Client: The target is a DUF6933 domain-containing protein from Fimbriimonas ginsengisoli. Its site mixes acids, bases and histidines on helices with proline and aromatic rings in a loop. How does a minibinder cover the greasy parts without stranding the polar groups beside them?

The target sequence is MSIWYGDLFYVAGRKNVVVMNPASGYSVLFAVVKRNDIRQLSNRLSSEIGTLMLDHGFEADAVARVTDSLIDAVYCRTVDRSPLAYLRDYIRHSKFKIEQQMARGEVNARLISASINHGPFGPGWNPAKSLANVLVGKPVSRKQ

The starting binder is MTKDQKQAYYEIFDYFAEKYKEKLGGRKPTKKERDKVLKLYLIFLNKFEEILQTPNYRKKGKKLVEEILK

This is the structural model for those sequences.
Amino acid sequence: MSIWYGDLFYVAGRKNVVVMNPASGYSVLFAVVKRNDIRQLSNRLSSEIGTLMLDHGFEADAVARVTDSLIDAVYCRTVDRSPLAYLRDYIRHSKFKIEQQMARGEVNARLISASINHGPFGPGWNPAKSLANVLVGKPVSRKQ
Amino acid sequence: MTKDQKQAYYEIFDYFAEKYKEKLGGRKPTKKERDKVLKLYLIFLNKFEEILQTPNYRKKGKKLVEEILK
């Protein structure tokens, strides 16, 4: 839970960051970020993950367990271009949704994150359910 | 969005993921299958945004998932 991968990507000249927990595939999108926002990412990540989890129906104690682990978390870029195709899938999906929402004049990063976390993404085919299993102590990888 | 719409939003998303898993028989998708389902998911998302503004959106949402994933 303390290790999260992050990557920066651009849509129409605007900076965006996606951060993903590799064990669960749970992710948070920071859309249309400024340079200063990137420097303060660790503080914002804890808050945004907590808010997103509460919106997704996680109990307060589960939220606290995740957000407390983020205080000391190490954020890594995927330096070796790891075969973690999930992050690339997240970025591709996010680019489409951001472009679509920019055309409507508003980007809702929390809804985009929800569509990933509850969609057919990540190692468990549903990152939110995978996170719930990790928090209960069940292994993320399943025989199914 | 109302509280019920938000809950329906997450429930129907989970339904999509479950039906996709069933379609694959529980196996890991190939690269082609991941690319295809991500496109279908975008189509689903755009249509479901409209469905949320109508009555019976849970039933309609589940039917939409089934149609898209056949």

Consultant: It needs nonpolar packing, plus partners for the polar groups it shields from water. Each step is compared with the best design so far, the parent sequence. All structures and binding effects here are computed, and only experiments could confirm them.

Client: What happens with F13H in the binder's first helix and G26D in the following loop?

Consultant: The modelled interaction is about the same, so the parent sequence stays. Binder Phe13 rests against target Ala114, Ser115 and His118, and histidine keeps the latter two. Binder position 26 only grazes the target's tail either way. Phenylalanine appears dispensable here.

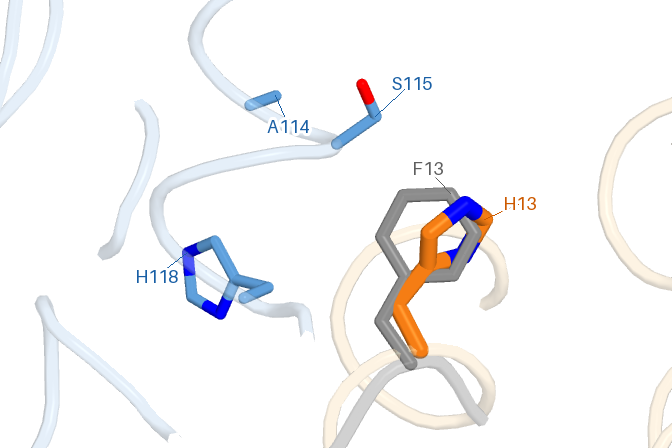
F13H beside target Ala114, Ser115 and His118, with the old side chain gray, the new one orange and target residues blue. The close-ups each come from a single predicted structure, whose polar contacts are dashed; the text goes by what most predictions agree on, which may be fewer bonds.

Client: And R34Y with N46L, both in the second helix?

Consultant: That pair is disfavored by the calculation and dropped. Binder Arg34 forms a salt bridge with target Asp89, and binder Asn46 hydrogen-bonds to target Gln100. The variant has no reliable pose, but tyrosine lacks the charge and leucine the amide, so either loss could be responsible.

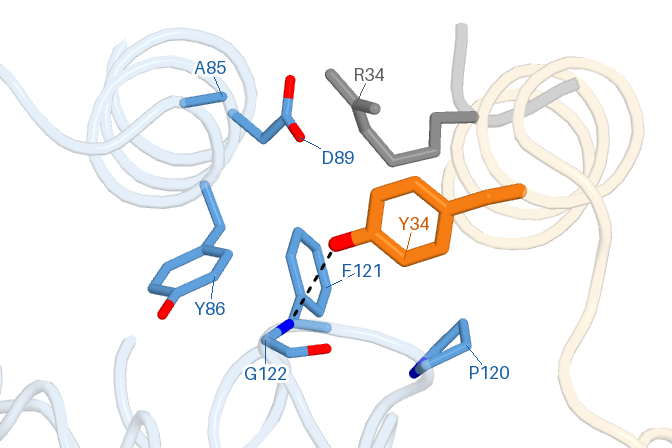
R34Y near target Tyr86, Asp89 and Phe121.

Client: What about G26M in the loop and Y41R in the second helix?

Consultant: They are predicted to diminish binding greatly, and neither is kept. Binder Tyr41 nestles among target His93, Ser115, Gly119, Pro120 and Phe121, with a hydrogen bond to the Ser115 backbone. The new contacts are uncertain. Putting a charge where that ring fits is probably costly, though the loop mutation may contribute.

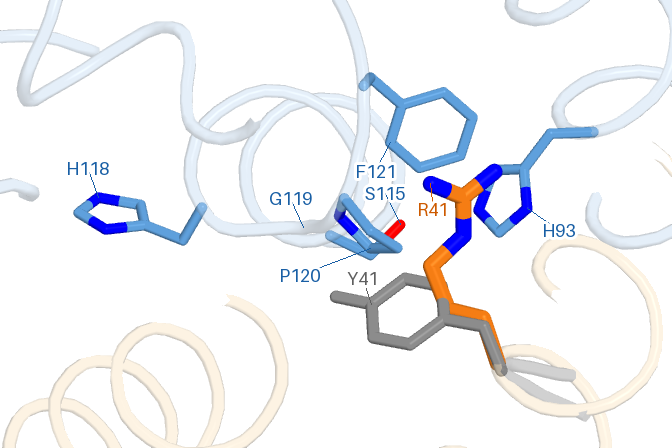
Y41R laid onto the parent's pose, among target His93, Ser115, Pro120 and Phe121.

Client: How do K21N in the first helix and L38K in the second fare?

Consultant: Predicted binding hardly moves, leaving the parent sequence in place. Binder Lys38 preserves leucine's packing against target Asp89 and Phe121, reaches Pro120 and pairs its charge with Asp89. However, binder Arg34 and Asp35 lose their salt bridges, and Asn21 gives up lysine's contacts with target Trp125 and Gln144. Gains and losses may cancel.

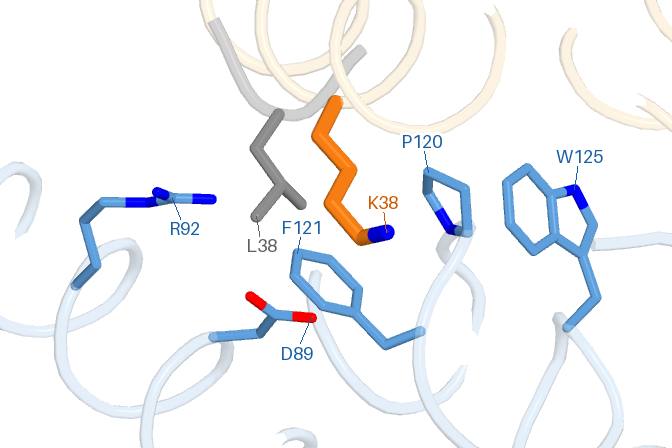
L38K with target Asp89, Pro120 and Phe121.

Client: What comes of M1S at the binder's amino terminus and Y10R in the first helix?

Consultant: The modelled interaction gets much weaker, so both are discarded. Binder Tyr10 lies against target Asp55, His56 and His118 and hydrogen-bonds to the Asp55 backbone, while binder Met1 has no stable partner. The variant cannot be placed with confidence. A long, positively charged side chain may sit poorly beside those histidines, but the two mutations are not separated.

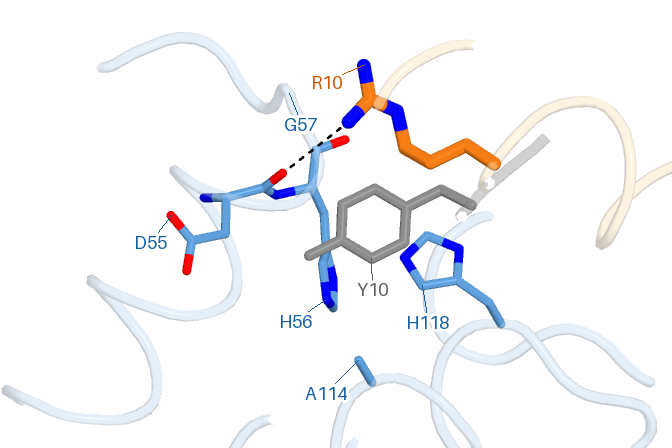
Y10R near target Asp55, His56 and His118.

Client: Suppose the step is A17I in the first helix and R27L in the loop?

Consultant: The calculation has no real preference, so the parent sequence stands. Binder Ile17 settles against target Gly119 and Pro120, which alanine only brushes, but neighboring binder Phe16 comes off that proline. Binder Leu27 loses arginine's faint touch on target Trp125. Packing seems to be redistributed without net benefit.

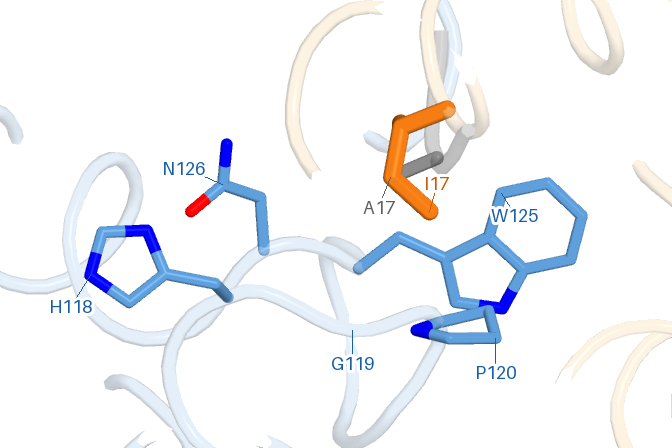
A17I beside target Gly119, Pro120 and Trp125.

Client: What of K21M in the first helix with R27V in the loop?

Consultant: Expected binding stays level, and both are set aside. Binder Met21 lies against target Trp125 as lysine does, though it leaves Gln144, and binder Val27 has no lasting contact. Neither positive charge looks necessary.

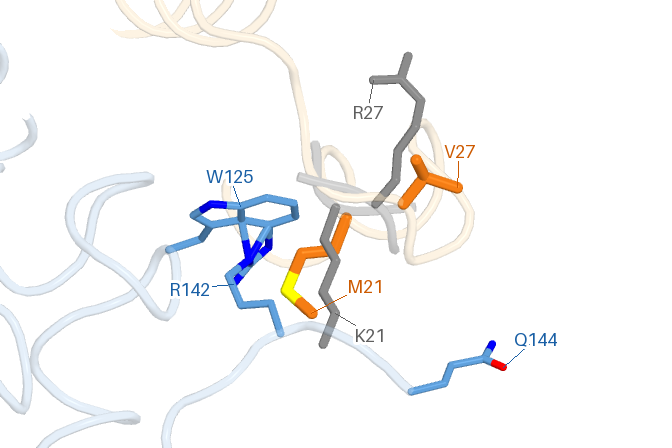
K21M and R27V with target Trp125, Arg142 and Gln144.

Client: And K21R together with L38F?

Consultant: This step is predicted to diminish binding and is not kept. Binder Lys21 touches target Trp125 and Gln144, while binder Leu38 fits against target Asp89 and Phe121. No dependable arrangement emerges for the variant. Since lysine to arginine is a mild change, the rigid ring at position 38 is the likelier suspect.

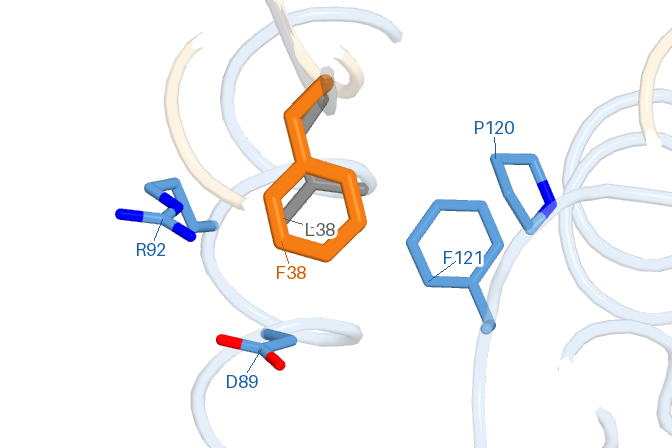
L38F near target Asp89, Arg92 and Phe121.

Client: How about D35I and L38D, a turn apart in the second helix?

Consultant: They are strongly disfavored by the calculation, and the parent sequence remains. Binder Asp35 sits near the like charge of target Asp89 but bridges to target Arg92, which isoleucine cannot do. The new pose is unresolved, but binder Asp38 would replace nonpolar packing with an acid beside target Asp89. Repulsion and the lost bridge may both matter.

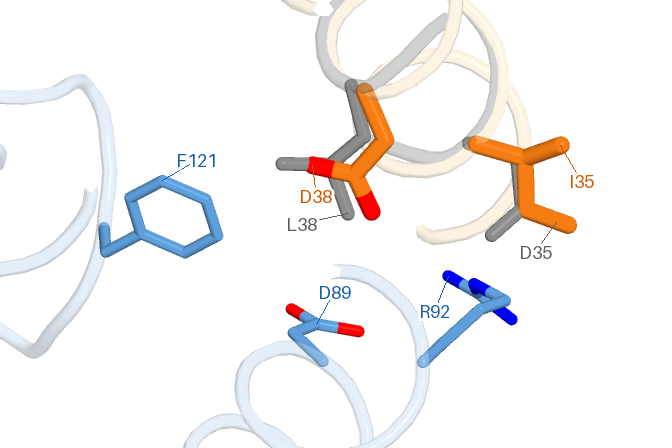
L38D and D35I laid onto the parent's pose, with target Asp89, Arg92 and Phe121.

Client: Further along that helix, what do Y41L and L45F do?

Consultant: Predicted binding falls sharply, so neither is carried forward. Binder Tyr41 and Leu45 both meet target Ser115, and where their replacements sit is unclear. Leucine cannot supply tyrosine's broad ring or its hydrogen bond to the target backbone, and phenylalanine at position 45 might crowd the same patch.

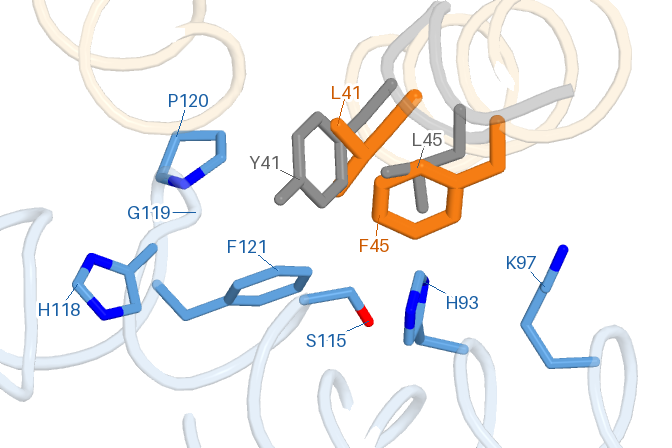
Y41L and L45F among target His93, Lys97, Ser115 and Phe121.

Client: What about Y10E and D14S in the first helix?

Consultant: The pair is predicted to boost binding, and this becomes the parent sequence. Binder Glu10 keeps only target His118 among tyrosine's partners. Binder Ser14 loses aspartate's hydrogen bonds to target His118 and Asn126 and its contact with Lys129. These losses do not explain the gain. An acid at position 10 may suit the nearby histidine, but that is conjecture.

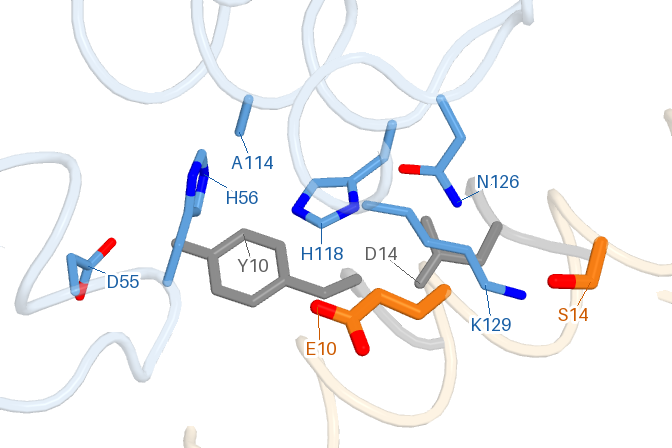
Y10E and D14S with target Asp55, His56, His118 and Asn126.

Client: What follows from L38V and N46Y in the second helix?

Consultant: The modelled interaction gets far weaker, and both are dropped. In the parent sequence, binder Leu38 covers target Asp89, Pro120 and Phe121, and binder Asn46 bonds to target Gln100. With no trustworthy pose for the variant, I can only infer that valine is too short, tyrosine too bulky, or both.

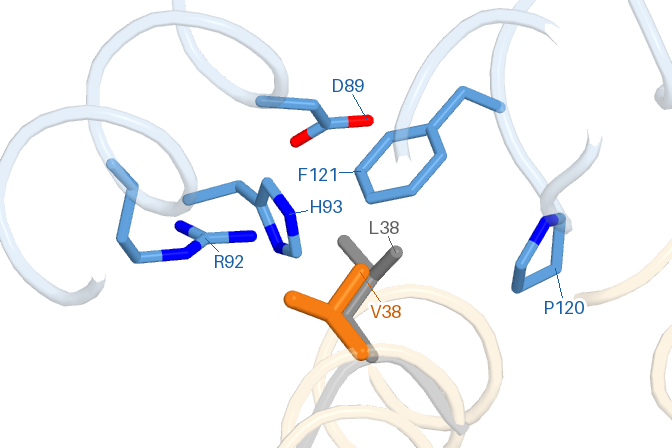
L38V beside target Asp89, Pro120 and Phe121.

Client: And F13N with S14D in the first helix?

Consultant: This step is strongly favored by the calculation, and both mutations join Glu10 in the parent sequence. Binder Asn13 rests on target His118, as phenylalanine does. Where serine has no steady partner, the restored binder Asp14 hydrogen-bonds to target His118 and Asn126, and its backbone also bonds to that of His118. Binder Ala17 now meets target Pro120. A smaller residue at position 13 may let the helix settle closer, though the step does not isolate either mutation.

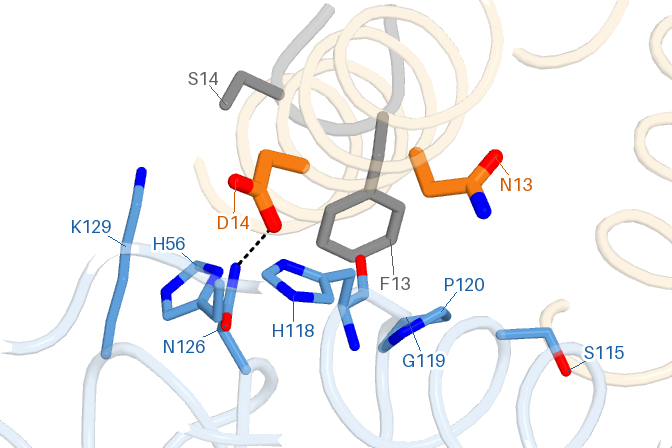
F13N and S14D with target His118, Pro120 and Asn126.

Client: What about two charge reversals, K6E in the first helix and E50K in the second?

Consultant: Computed binding is essentially unchanged, so the parent sequence holds. Binder Lys6 has no regular partner in this parent, whereas Glu6 forms a salt bridge with target Arg110. Binder position 50 stays out of the interface. The bridge may earn little because water already satisfies exposed charges well.

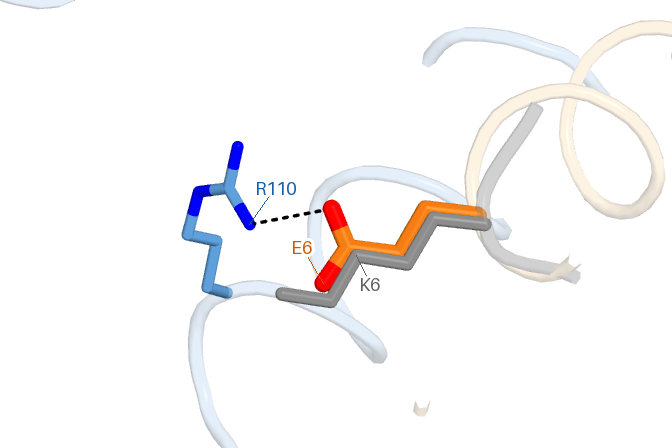
K6E with target Arg110.

Client: And if K6E comes with E67K in the third helix?

Consultant: The calculation is again indifferent, and neither is adopted. Binder Glu6 makes the same bridge to target Arg110, and binder position 67 has no persistent contact before or after. In both pairings, the added bridge comes with no clear advantage.

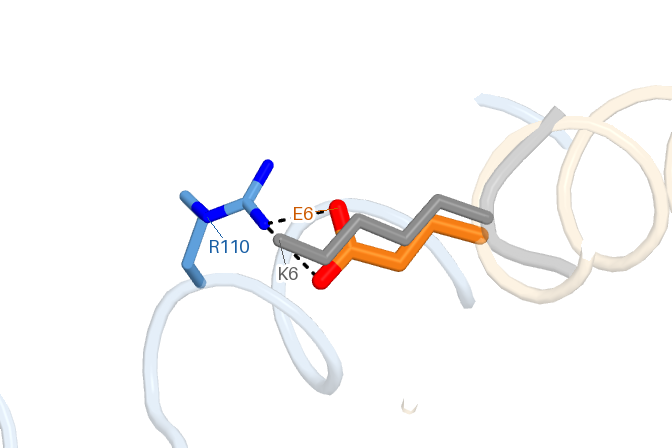
K6E beside target Arg110.

Client: How do D14W in the first helix and E49G in the second turn out?

Consultant: They are predicted to diminish binding severely and are rejected. Tryptophan cannot reproduce the carboxylate hydrogen bonds from binder Asp14 to target His118 and Asn126. Glycine removes the salt bridge from binder Glu49 to target Lys97 and tends to loosen helices. The variant's placement is uncertain, and either mutation could be the cause.

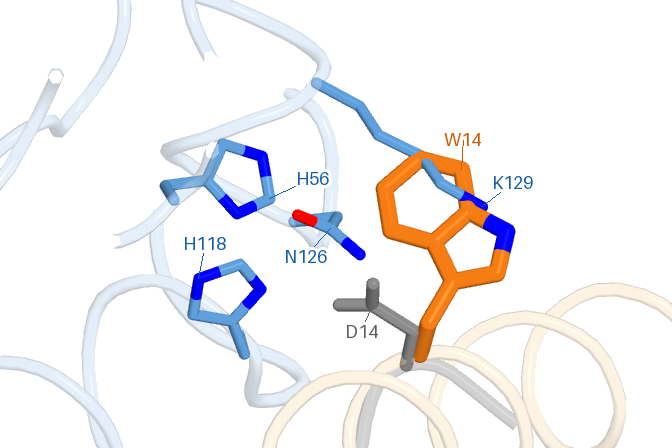
D14W laid onto the parent's pose, near target His118, Asn126 and Lys129.

Client: What happens with R34Y and Y41W in the second helix?

Consultant: The calculation heavily disfavors them, so the parent sequence is retained. Binder Tyr34 cannot replace arginine's salt bridge to target Asp89. Binder Trp41 stays aromatic, but it is larger than tyrosine and lacks the hydroxyl suited to the target Ser115 backbone. Without a convincing pose, a poor fit remains only a plausible reason.

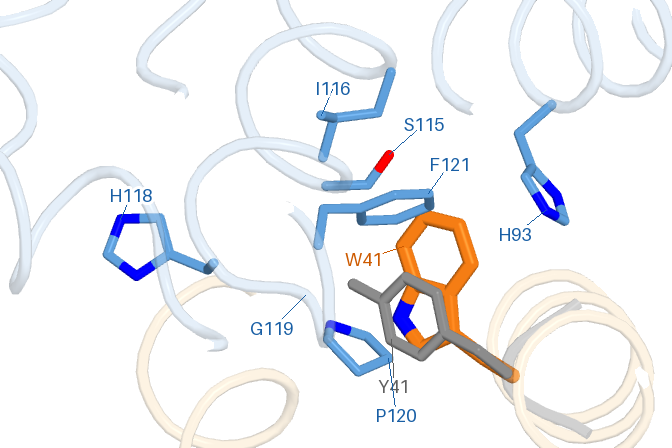
Y41W among target His93, Ser115, Pro120 and Phe121.

Client: And M1F at the amino terminus with N46W in the second helix?

Consultant: The modelled interaction becomes much weaker, and neither is kept. Binder Phe1 touches target Leu111, as Met1 does in this parent. Binder Trp46 leans on target Phe96 but gives up asparagine's hydrogen bond to Gln100. That trade is the likelier cause, since every step replacing Asn46 is disfavored, although each includes another mutation.

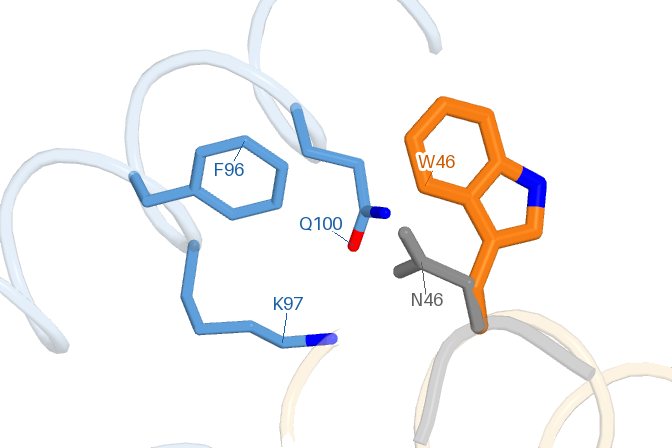
N46W with target Phe96, Lys97 and Gln100.

Client: Which design comes out best overall?

Consultant: The one carrying Y10E and F13N, with Asp14 back as it is at the start. It is predicted to bind far better than the starting binder, and its interface is modelled with confidence.

Its sequence is MTKDQKQAYEEINDYFAEKYKEKLGGRKPTKKERDKVLKLYLIFLNKFEEILQTPNYRKKGKKLVEEILK

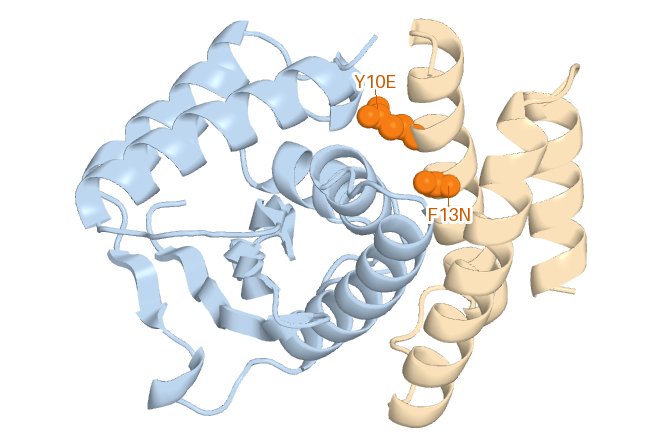
The whole final complex, with the target pale blue, the binder pale orange and the side chains changed by Y10E and F13N as orange spheres.

Client: So what does this target want from a binder?

Consultant: The predictions favor two helices around the target stretch from His118 to Phe121. On the binder's first helix, they favor Asp14 hydrogen-bonding to target His118 and Asn126, in combination with glutamate at position 10 and a compact, polar asparagine at 13. On the second, they favor Tyr41, with its ring packed and its hydrogen bond to the target Ser115 backbone. Binder position 38 seems to need enough aliphatic reach to meet target Pro120 and Phe121, which leucine supplies and lysine can imitate. Around this center, the best model pairs binder Arg34 with target Asp89, binder Asp35 with target Arg92, binder Asn46 with target Gln100, and binder Glu49 with target Lys97.

Because the mutations come in pairs, the warnings are inferences. The predictions argue against replacing binder Tyr41 or Arg34, against arginine at 10, against bulky nonpolar or aromatic groups at 14 or 46, and against short, acidic or aromatic side chains at 38. Mutations at binder positions 6, 17, 21 and 27 offer no clear predicted gain, even when they add a contact.